A nanobody against the nucleoid-associated protein GOX0603

A surface that mixes acidic side chains with small nonpolar patches makes two demands on a binder. Carboxylates need polar partners to replace the water they lose, while nonpolar groups need a close fit. This was the problem posed by a largely helical site on GOX0603, from Gluconobacter oxydans. All structures and binding effects described here came from computation rather than experiment.

Target sequence: MKNLAGLMKQASQMQAKMEAAQSNLASLIVDGSAGAGLVTVKLTGKGEMRDLKIDPQLADPSDIETLQDLIVAAYTDAKTKAEAASSEAMRDVTGGLDLPAGLKLPF

Starting nanobody: QVQLQESGGGLVQAGGSLRLSCAASGTDVGSRSMGWYRQAPGKQREWVAGILRNGGTYYADFVKGRFTISRDNAKNTVFLQMNSLKPEDTAVYYCNRRFNPANPNAIPWGKGTQVTVSS

Numbering runs sequentially along each chain, without an antibody numbering scheme. In the starting model, the binder's R32, R53 and R98 formed salt bridges with the target's acidic residues, and framework W47 rested on target G35 and A36. Each candidate was compared with the parent sequence, the best design up to that point. Mutations always refer to the binder.

The first candidate carried I107A, at a CDR3 residue with no steady target contact. It was predicted to improve binding and became the parent sequence. A107 made no steady contact either, but binder L52 now packed against target L58. The effect was presumably indirect, perhaps through the way the loops settled.

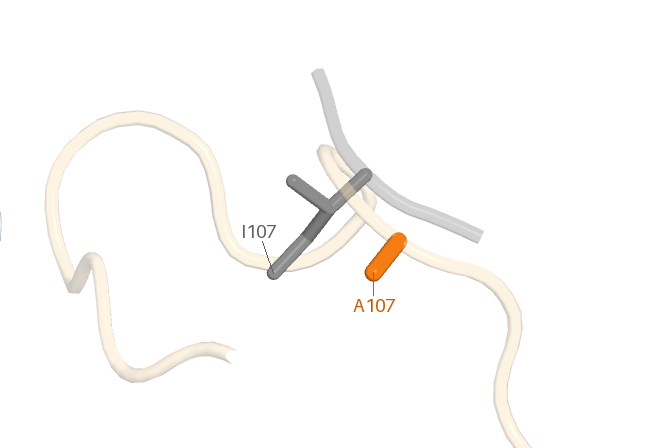
I107A, with the old side chain gray and the new one orange; target residues, blue in these close-ups, are too distant to appear here. In every panel, a dashed line is a polar contact in that particular model; the text goes by what most predictions agree on, which may be fewer bonds.

L52E/R53K changed two CDR2 neighbors. L52 had lain against target Q57 and L58, while R53 formed a salt bridge with D60 and touched S62. The pair was predicted to be strongly deleterious, and no reliable pose emerged. Glutamate may have been unwelcome beside a leucine, or lysine may have failed to reproduce arginine's geometry.

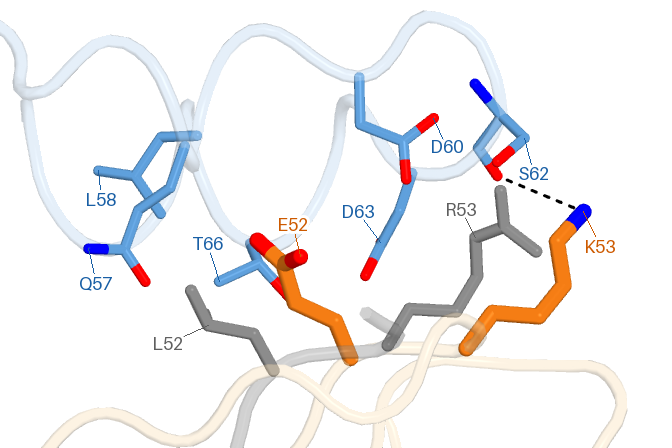
L52E/R53K near target Q57, L58, D60 and S62.

S33K replaced a CDR1 serine that packed against target T66 and hydrogen-bonded to D63 through its backbone. The modelled interface deteriorated sharply, leaving no dependable pose. Although a positive charge looks attractive near D63, lysine probably needed more room than the position offered.

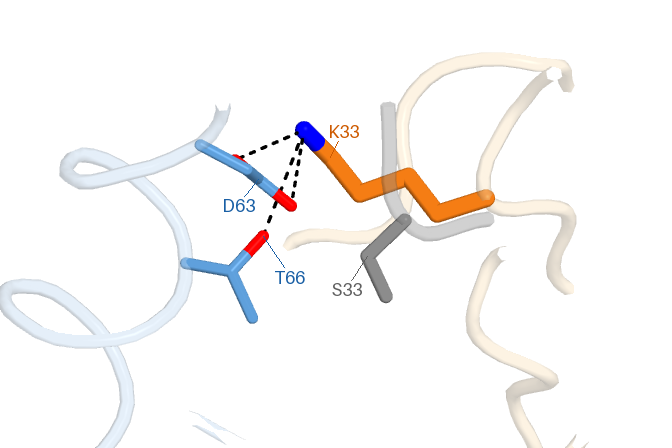
S33K beside target D63 and T66.

S33K/F99H combined that mutation with replacement of a CDR3 phenylalanine resting on target A73. This was predicted to impair binding severely, and the binder could not be placed with confidence. Since S33K had done as much alone, little could be learned about histidine.

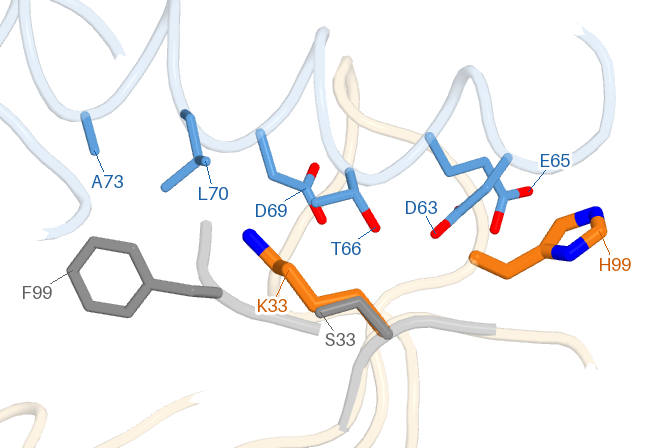
S33K/F99H laid onto the parent's pose, near target D63, T66, D69 and A73.

In N54T/R98K, the CDR2 asparagine had only grazed target Q57, and the CDR3 arginine had formed a salt bridge with D69. The modelled interface improved, and both mutations were carried forward. T54 brushed D60, while K98 paired with both E65 and D69. The pose shifted, bringing binder F99 against target L38, T66 and L70, but losing the backbone bond from S33 to D63 and the packing of Y58 on G35 and P101 on A73. Better burial of F99 may have outweighed those losses, though neither mutation could be credited individually.

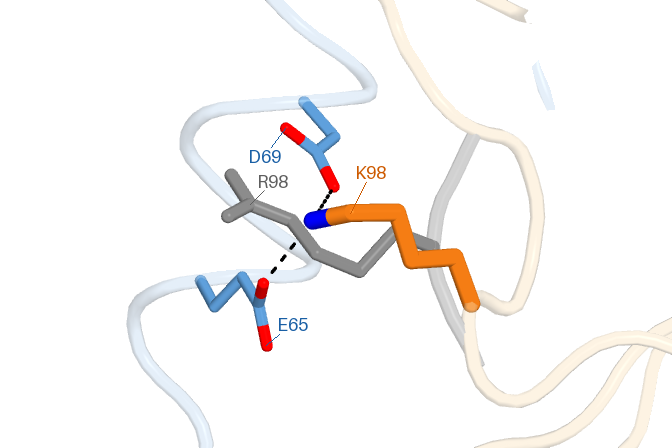
R98K with target E65 and D69.

R53H altered the arginine that paired with target D60 and touched S62. It was predicted to impair binding greatly. Histidine hydrogen-bonded to D60 and S62 and packed against D60 and D63, and binder Y58 gained contact with A36, but the salt bridge was gone. A shorter, mostly uncharged side chain apparently could not make up for the ion pair, despite these new contacts.

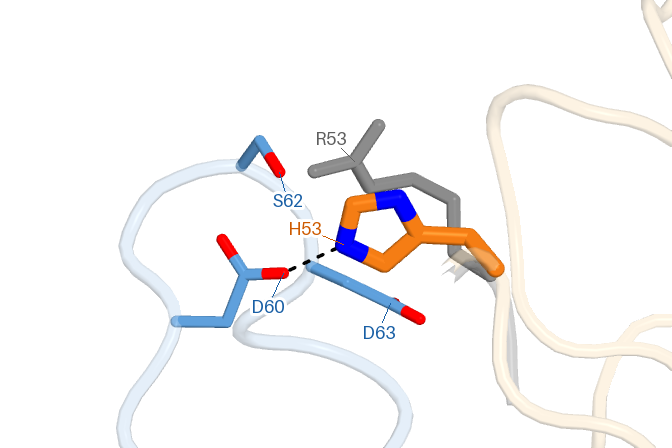
R53H among target D60, S62 and D63.

R53L/Y58G replaced the same arginine along with a CDR2 tyrosine that lay on target L38. The modelled interface deteriorated substantially. L53 packed against S62 and D63 without a salt bridge, and G58 scarcely reached A36. Losing both charge pairing and the ring covering L38 was the likely cost.

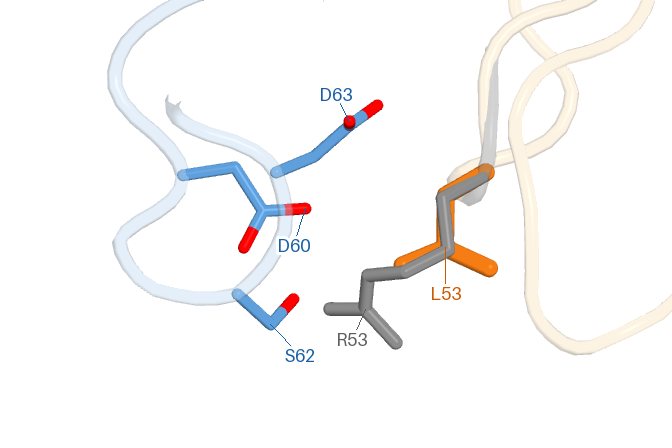
R53L near target D60, S62 and D63.

L52F/R53P changed the leucine on target Q57 and L58 and the arginine on D60 and S62. The prediction was strongly deleterious, with no trustworthy pose. Proline removes the charge and constrains the backbone, while phenylalanine adds bulk, and either could have disturbed CDR2.

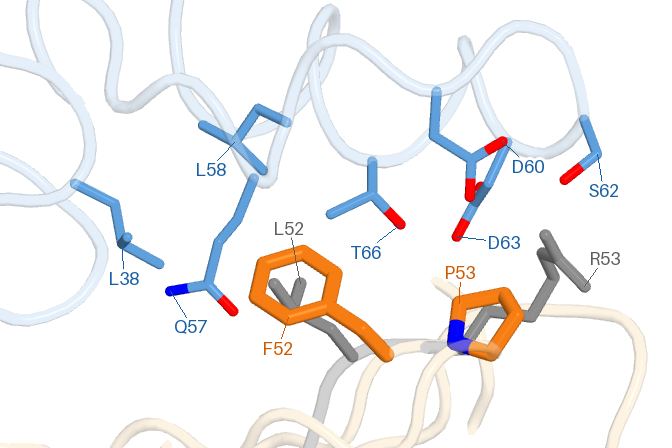
L52F/R53P near target Q57, L58, D60 and S62.

S33D/Y58F altered the serine, now hydrogen-bonded to target D63, and the tyrosine on L38. Predicted binding was badly impaired, and the pose was uncertain. Phenylalanine keeps the aromatic ring, so a carboxylate placed beside D63 was the likelier problem, although the two were not separated.

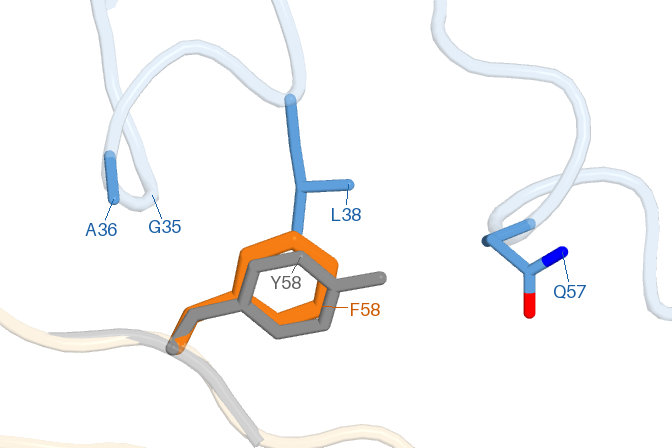
Y58F laid onto the parent's pose, near target G35, A36, L38 and Q57.

L52K/Y58L changed the residues covering target Q57, L58 and L38. Here the modelled interface deteriorated severely, without a credible pose. A charge at position 52 and the loss of a flat ring at 58 may each have spoiled the packing.

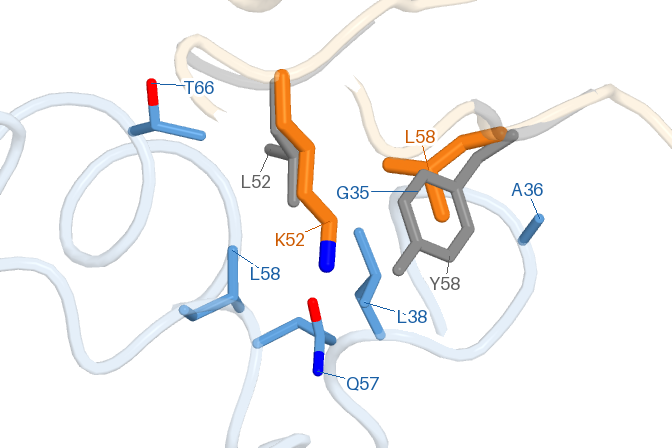
L52K/Y58L laid onto the parent's pose, near target L38, Q57 and L58.

L52I/R53M replaced the leucine against target Q57 and L58 and the arginine paired with D60. These mutations were predicted to be highly deleterious, and no convincing pose was found. Methionine is long but uncharged, so losing the salt bridge could have sufficed, whatever isoleucine's different branching did.

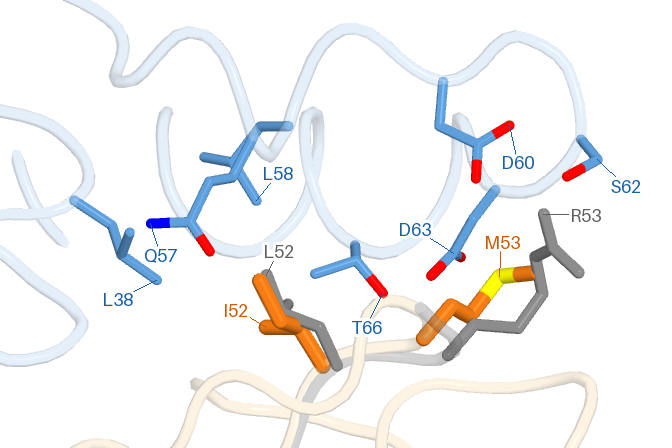
L52I/R53M near target Q57, L58, D60 and S62.

L52A/P101F changed that leucine together with a CDR3 proline that only skimmed target D69. A large impairment of binding was predicted, again without a reliable pose. Alanine may have left a gap over L58, or replacing proline may have reshaped CDR3.

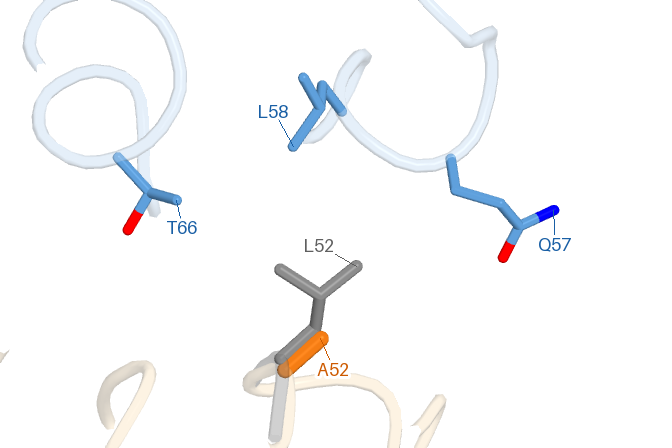
L52A laid onto the parent's pose, near target Q57, L58 and T66.

Y58H/N100Y replaced the tyrosine on target L38 and a CDR3 asparagine that touched L70. The pair was predicted to be beneficial and entered the parent sequence. H58 stayed on L38 and added a hydrogen bond to Q57, while Y100 spread across A34, G35, L70 and A73. Alanine and glycine leave a shallow, largely nonpolar surface, which plausibly suited a broad ring better than a small amide.

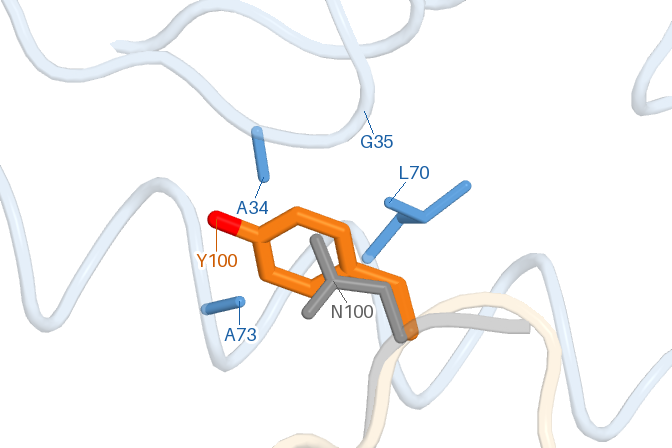
N100Y with target A34, G35, L70 and A73.

H58Y/K98R reverted the histidine contacting target L38 and Q57 and the lysine paired with E65 and D69. It was predicted to be neutral, so the parent sequence stayed. Y58 kept the L38 contact but lost the Q57 bond, and R98 retained both salt bridges while packing against E65. This suggested that Y100 had supplied most of the preceding gain.

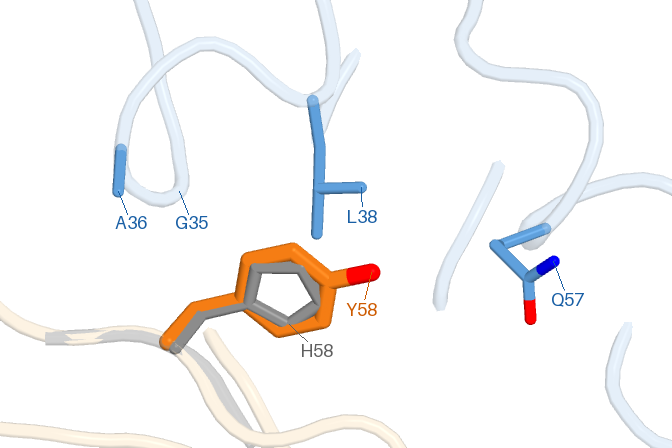
H58Y near target G35, A36, L38 and Q57.

K98R alone exchanged the lysine between target E65 and D69. The modelled interface was essentially unchanged, and K98 was retained. Arginine again made both salt bridges and packed on E65, so either positive side chain seemed adequate. The earlier gain from N54T/R98K was therefore hard to ascribe simply to lysine.

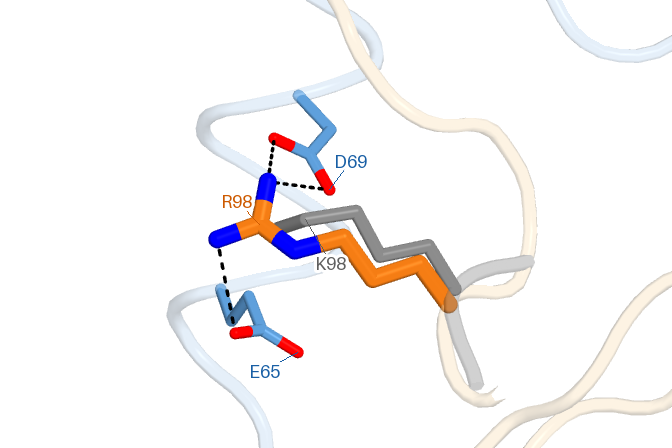
K98R with target E65 and D69.

R53L/Y59A changed the arginine on target D60 and S62 and a CDR2 tyrosine in marginal contact with A36. It was predicted to impair binding. L53 lay against S62 and D63, and A59 remained peripheral, making the missing D60 salt bridge the likelier cause.

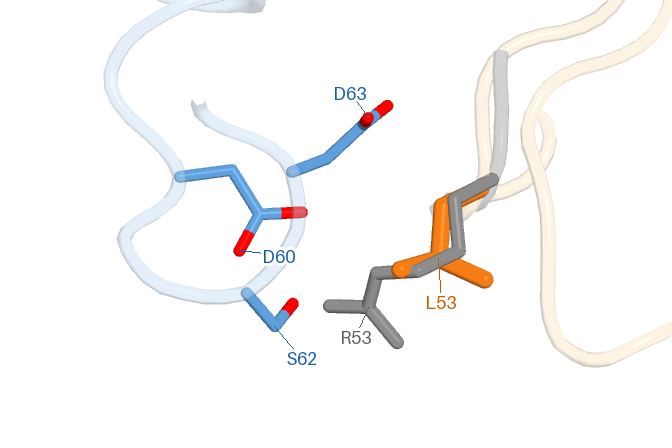
R53L beside target D60, S62 and D63.

Y59S changed only the tyrosine that grazed target A36. The mutation was predicted to be neutral and was not kept. S59 grazed A36 as well. The ring thus appeared dispensable, supporting the inference that R53L had caused the previous loss.

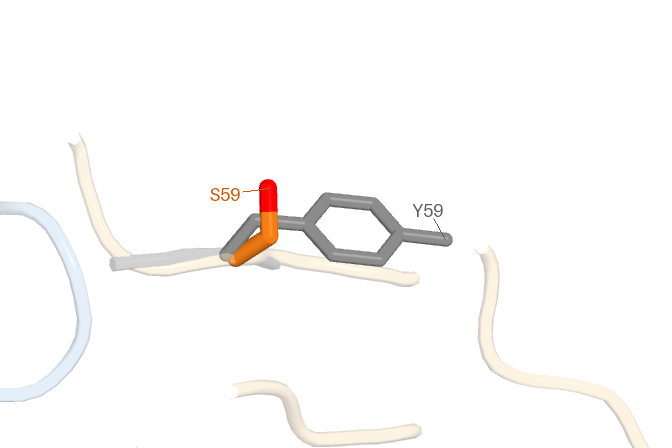
Y59S, with no target residue near enough to be drawn.

The best design overall carried N54T/Y58H/R98K/N100Y/I107A. It was predicted to bind far better than the starting nanobody, with moderate confidence in the modelled interface.

Final sequence: QVQLQESGGGLVQAGGSLRLSCAASGTDVGSRSMGWYRQAPGKQREWVAGILRTGGTHYADFVKGRFTISRDNAKNTVFLQMNSLKPEDTAVYYCNRKFYPANPNAAPWGKGTQVTVSS

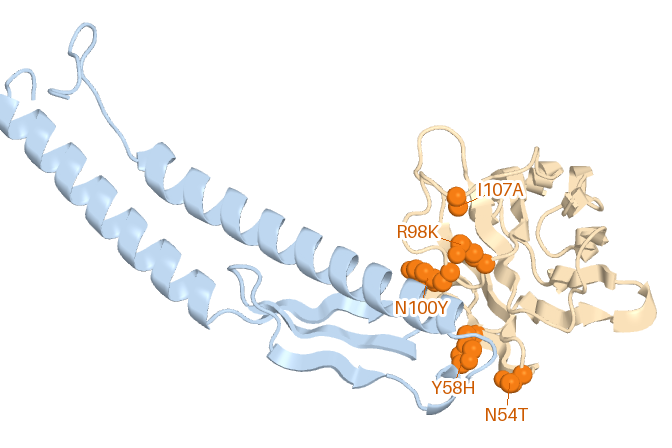
The final complex, with the target pale blue, the binder pale orange and the mutated side chains as orange spheres.

The predictions favored positive charges facing this target's acidic residues: arginine at binder position 53 for D60, and lysine or arginine at 98 for E65 and D69. They favored a small serine at 33 beside D63, and aromatic rings over the nonpolar patches, with histidine or tyrosine at 58 on L38, F99 on L38, T66 and L70, and Y100 across A34, G35, L70 and A73. Leucine at 52, against Q57 and L58, seemed worth keeping, although it was never mutated alone. Binder R32 on E65, W47 on G35 and A36, and A102 on D69 and V72 also contributed contacts but went untested. Position 59 tolerated a small side chain, and alanine was preferred to isoleucine at 107. The changes to avoid, according to these predictions, were removing the charge at 53 and placing a bulky or charged residue at 33.